# Minibinder variants against a Janibacter ESAT-6-like protein

The binder covered a long helical face of an ESAT-6-like protein from Janibacter, where aliphatic and aromatic side chains lay among polar and charged ones. It was an 84-residue minibinder made of two helices joined by a loop.

Target sequence: MGSTFAVSTDRLASSSTDTARISEEVESTVAAMMSRLISLQDEWTGSASGSFQDLVTEWRATQRQVKDSLDTIARVLGEAGEAYRETEDGVRASMGGR

Starting binder sequence: MSEEVREKEEELIEIIEELISKLEELMKPLKELKKVLKIAEADGSISKKDAKEYRKNAKKAIKNAKKSIKIAEKMLKIVRKMLS

Co-folded model of the target and the binder:
């Protein structure tokens, strides 16, 4: 009836929650990293290697792709997971009085 | 290289290491997600079309995260050389 889907729902919800939490932590860490890079650019203007600057450029483009992918996954899983989670939480909340 | 610059470089190393660690932590739930989507498709819990779309997005996220880690590791190597 719902037993097979309940196992997938629990694992889906856990994976969605972990992904969302880690995505927020990644975004916070990226912001901190960019702040430090900006503070060093003035001091590295004469000593920064072209290789490092190329890596920063490629990294920023790749991080935008990571963020886009995580946002897409969170949206898709959030819609499916919220619907299933709300149903499961509603059943459990009615037992516990919510 | 001043003491202030060296401190900023050391802080940058720590932040890049934290970023790599967070991206590595992301691998586990993304791989689990791929597994769960395969199970849900096999169970008939989601359509083949939806399962294919969801797995494609998860695969893309894993690929991009791995690429970001590799680039961050190269950046880390260069910053460490600047300190040495």
């Amino acid at each position: 009836m719902g037993s097979t889907f309940a196992v997938s729902t629990d694992r889906l919800a856990s994976s969605s929650t972990d992904t969302a939490r880690i995505s927020e932590e990644v975004e916070s860490t990226v912001a901190a990293m960019m702040s430090r890079l900006i503070s060093l650019q003035d001091e590295w203007t004469g000593s920064a290697s072209g290789s490092f600057q190329d890596l920063v450029t490629e990294w920023r483009a790749t991080q935008r792709q990571v963020k886009d992918s995580l946002d897409t996954i969170a949206r898709v899983l959030g819609e499916a997971g919220e619907a299933y989670r709300e149903t499961e939480d509603g059943v459990r909340a009615s037992m516990g009085g919510r | 290289m001043s003491e202030e610059v060296r401190e900023k470089e050391e802080e940058l190393i720590e932040i890049i290491e934290e970023l790599i660690s967070k991206l590595e932590e992301l691998m586990k739930p993304l791989k689990e997600l791929k597994k769960v989507l395969k199970i849900a498709e096999a169970d008939g819990s989601i359509s083949k079309k939806d399962a294919k779309e969801y797995r494609k997005n998860a695969k893309k996220a894993i690929k991009n995260a791995k690429k970001s880690i590799k680039i961050a590791e190269k950046m880390l190597k260069i910053v460490r050389k600047m300190l040495s």

All structures and binding effects described here were computed, and would need experiments to confirm them. Each trial made one mutation in the reference, meaning the best design up to that point.

## The middle of the second helix

The sequence containing N57→Q was predicted to bind about as tightly as the starting design. Binder N57 had rested against target T72 and I73. The longer glutamine kept those contacts and added a hydrogen bond to target S69, without evident benefit, and was not retained.

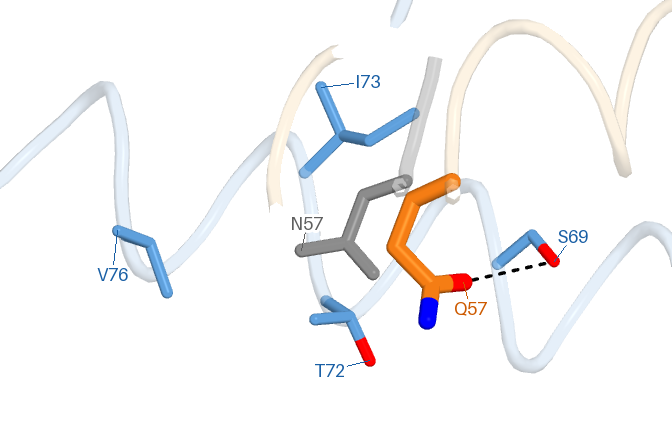
N57→Q beside target S69, T72 and I73, with the old side chain in gray, the new one in orange and target residues in blue. Only one of the repeated predictions is pictured each time, with dashes for its possible hydrogen bonds; the text goes by what most predictions agree on, which may be fewer bonds.

A61→N was unfavorable for predicted binding. Binder A61 had only grazed target S69, whereas asparagine reached target L70. Placing a polar amide against a leucine may have cost more in lost hydration than the contact repaid, and alanine stayed.

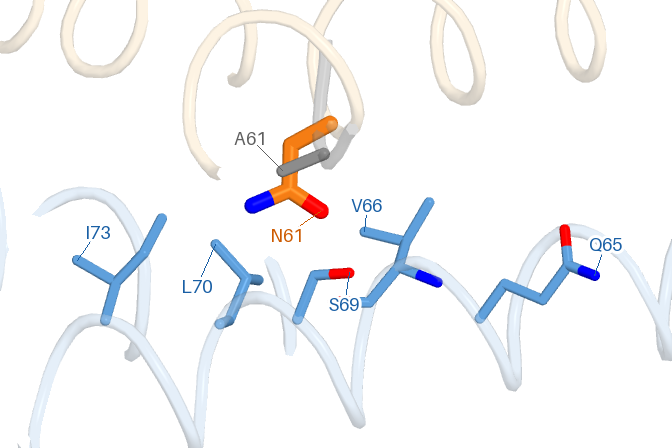
A61→N with target V66, S69, L70 and I73.

N64→T gave a worse binder in the predictions and was dropped. Threonine packed against target T62, Q65 and V66, which binder N64 had only brushed, so the contacts did not explain the loss. Threonine's lower helix propensity was one possible cause.

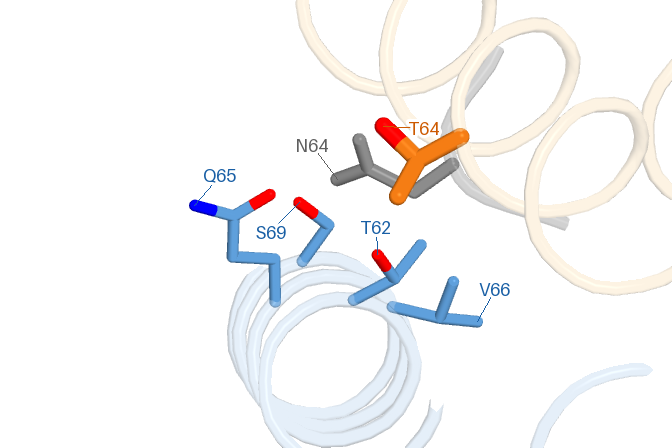
N64→T near target T62, Q65 and V66.

## Along the binding face of both helices

All told, the L26→T variant was predicted to bind far more weakly, and leucine was kept. Binder L26, in the first helix, had lain against target T19 and I22. The variant could not be placed reliably on the target, so its contacts were unknown, but a shorter, more polar side chain probably covered this patch poorly.

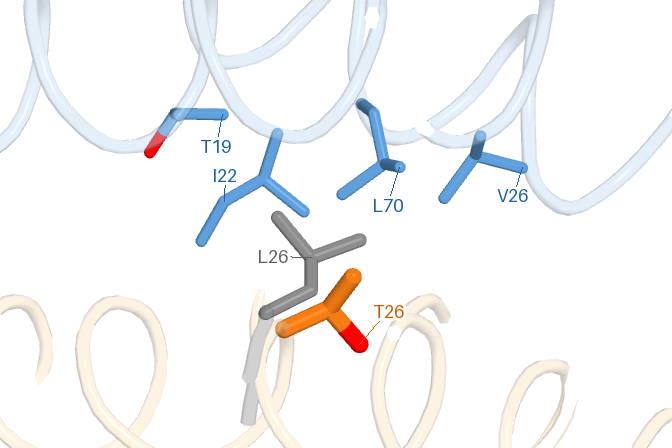
L26→T with target T19, I22, V26 and L70.

The M75→E variant's modelled grip was far looser than the reference's. Binder M75, in the second helix, had nestled among target M33, F52, L55, V56 and W59. No trustworthy complex emerged with glutamate, most likely because burying a charge in so hydrophobic a pocket is costly. Methionine remained.

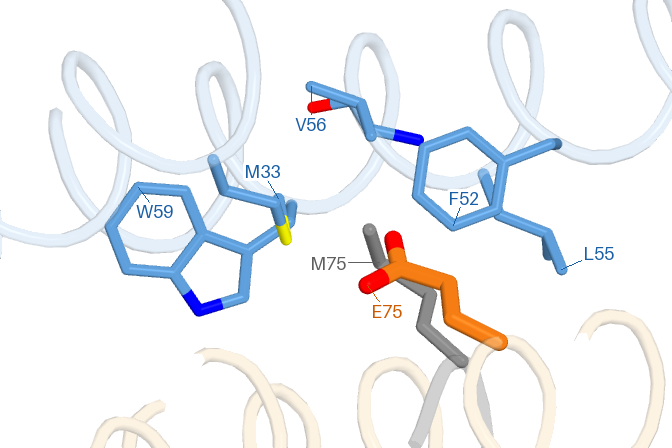
M75→E among target M33, F52, L55, V56 and W59.

In the E32→R variant, predicted recognition of the target was far poorer than in the reference, which stayed unchanged. Binder E32, in the first helix, had formed a salt bridge with target R11. The variant's binding geometry was uncertain, but arginine presumably replaced that attraction with repulsion between positive charges.

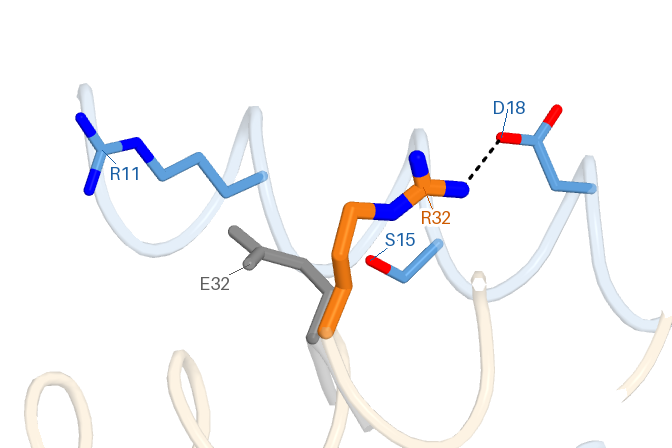
E32→R beside target R11, S15 and D18.

The sequence containing I39→M bound with essentially unchanged computed tightness and was set aside. Binder I39, late in the first helix, had made glancing contact with target S8 and R11, and methionine merely skimmed R11. Neither seemed engaged enough for the swap to matter.

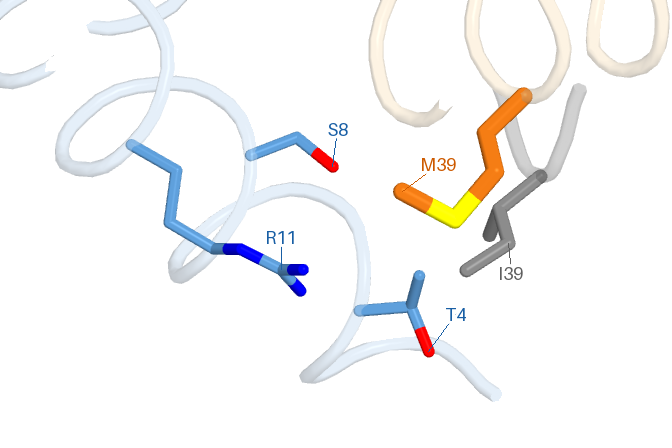
I39→M near target T4, S8 and R11.

## Toward the two ends of the interface

Y54→A was favorable for predicted binding, and this variant became the reference. Binder Y54, early in the second helix, had leaned on target V76, while alanine only lightly touched target I73, V76 and L77. Nearby, binder D50 gained contact with target V76, and binder E53 with target T72 and V76. Removing the bulky ring may have let this stretch of helix settle against the target.

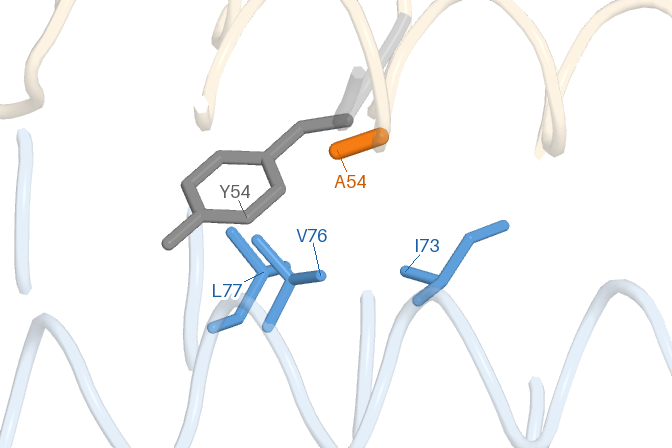
Y54→A with target I73, V76 and L77.

I78→F brought no real change in predicted binding and was not kept. Binder I78, near the end of the second helix, had touched target S51 and F52, while phenylalanine met target W44, A48 and F52. Elsewhere, binder E25 and N64 lost contact with target I22 and T62, respectively, which may have offset the ring's longer reach.

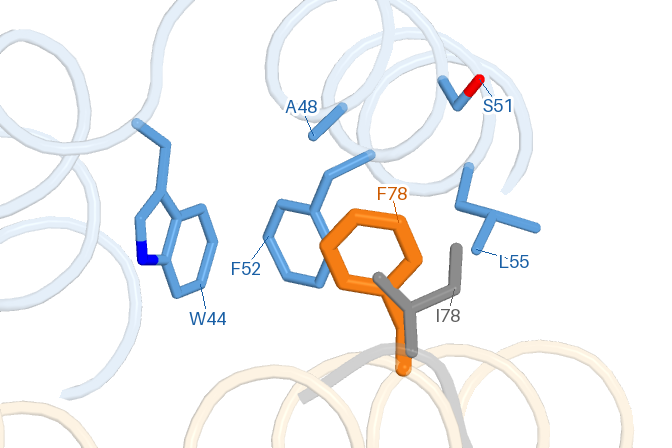
I78→F among target W44, A48, S51 and F52.

Overall, the E9→L variant was predicted to bind more strongly, and it became the reference, with Y54→A carried along. Binder E9, early in the first helix, had packed against target L40 and W44 and hydrogen-bonded to W44. Leucine gave up that bond but kept both neighbors, and binder L12 gained contact with target L40, amid other shifts along the interface. A nonpolar side chain probably suited this greasy patch better than a carboxylate did.

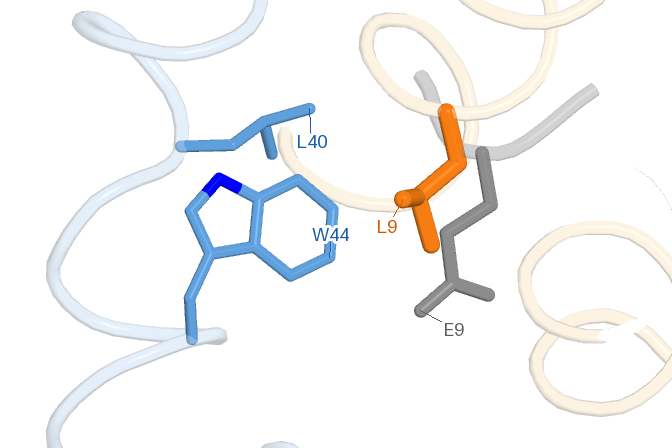
E9→L beside target L40 and W44.

The D43→Y variant's computed grip was about as tight as before. Binder D43, at the end of the first helix, had touched target F5 and hydrogen-bonded to target S8. Tyrosine lay against target T4 instead, an apparently even trade, and aspartate stayed.

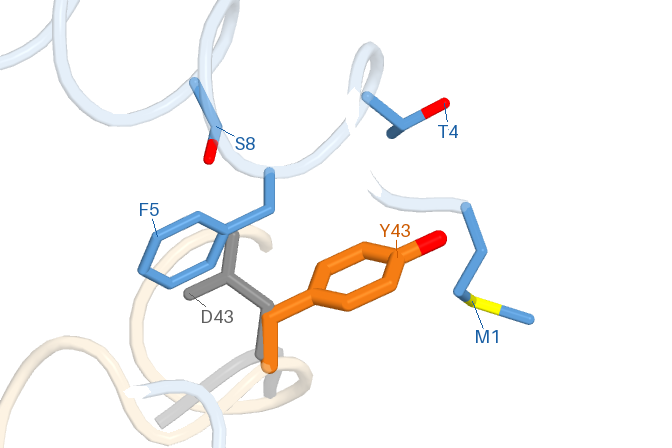
D43→Y near target T4, F5 and S8.

## Polar contacts at target W59, Q63 and R11

In the S68→L variant, predicted recognition roughly equalled that of the reference. Binder S68, in the second helix, had hydrogen-bonded to target W59 and Q63, whereas leucine packed against both and against target T62. The binder's first helix also gained some contacts and lost others. The new packing may have balanced the lost bonds, and serine was retained.

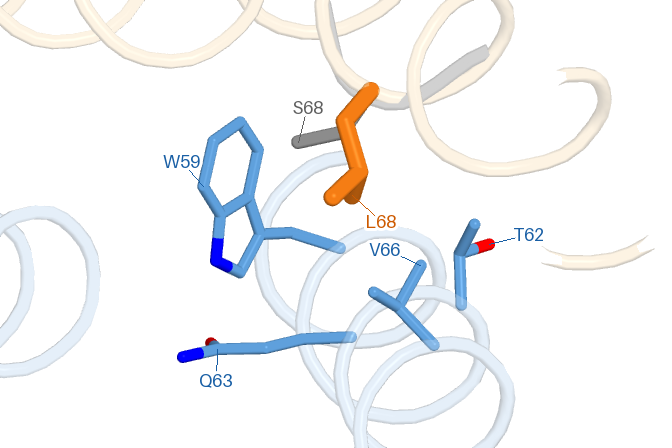
S68→L with target W59, T62 and Q63.

The sequence containing E32→Q was expected to bind about as tightly as the reference and was not adopted. Binder E32 had paired with target R11 and rested on target S15, while glutamine scarcely reached either. The salt bridge thus appeared dispensable, suggesting that arginine had done its earlier damage through its positive charge or its bulk.

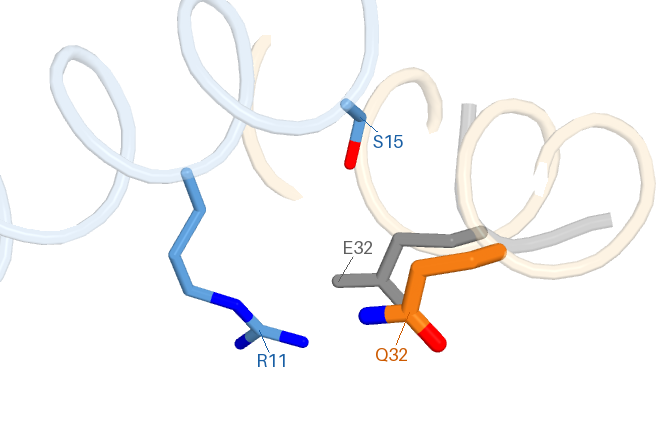
E32→Q beside target R11 and S15.

## The patch around target V76

A54→V was neutral for predicted binding, so alanine stayed. Valine made fuller contact with target I73, V76 and L77 than binder A54 had, but binder E32 lost its packing against target S15. The local gain may have been cancelled by that shift.

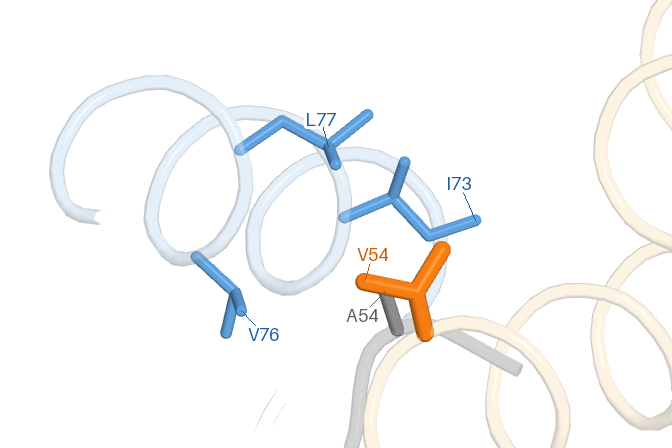
A54→V with target I73, V76 and L77.

A54→L produced no appreciable change in computed binding and was also left out. Leucine packed against the same target residues as valine, while binder L33 parted from target S15 and binder I46 from target A80. The position evidently accepted aliphatic side chains of several sizes, so tyrosine's drawback may have been its large, rigid ring or its hydroxyl.

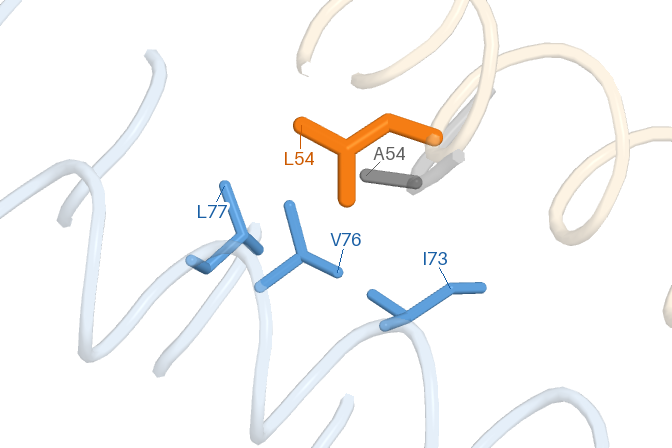
A54→L with target I73, V76 and L77.

On balance, the E53→Q variant was predicted to bind much like the reference and did not replace it. Glutamate and glutamine at binder position 53 both lay against target T72 and V76, suggesting that this contact did not depend on charge.

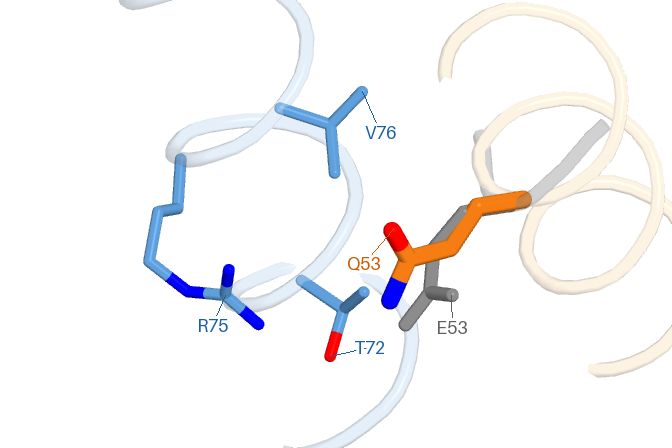
E53→Q near target T72, R75 and V76.

## The interface as a whole

The best design combined Y54→A and E9→L. It was predicted to bind far better than the starting design, and its interface was modelled with confidence.

Best binder sequence: MSEEVREKLEELIEIIEELISKLEELMKPLKELKKVLKIAEADGSISKKDAKEARKNAKKAIKNAKKSIKIAEKMLKIVRKMLS

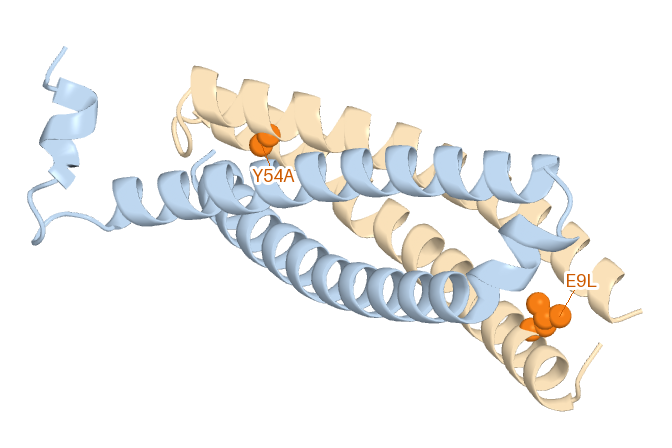
The whole final complex, with the target in pale blue, the binder in pale orange and the side chains from E9→L and Y54→A as orange spheres.

The predictions favored a binder that laid nonpolar side chains along the target's hydrophobic face. The clearest anchors were binder M75, in the pocket around target F52 and W59, and binder L26, against target I22. Leucine was preferred to glutamate at binder position 9, facing target L40 and W44. Binder L12, I15, L19, V36 and I71 also lined the interface, although no trial tested them. Alanine sufficed at binder position 54, with valine and leucine doing about as well, and position 32 accepted glutamate or glutamine opposite target R11.

The predictions disfavored glutamate at binder position 75, threonine at 26 and arginine at 32 most strongly, followed by asparagine at 61, threonine at 64 and tyrosine at 54. The substitutions tried at binder positions 39, 43, 53, 57, 68 and 78 made little difference. An extra contact or hydrogen bond did not by itself improve predicted binding, which seemed to depend more on matching each side chain's polarity and size to the surface it faced.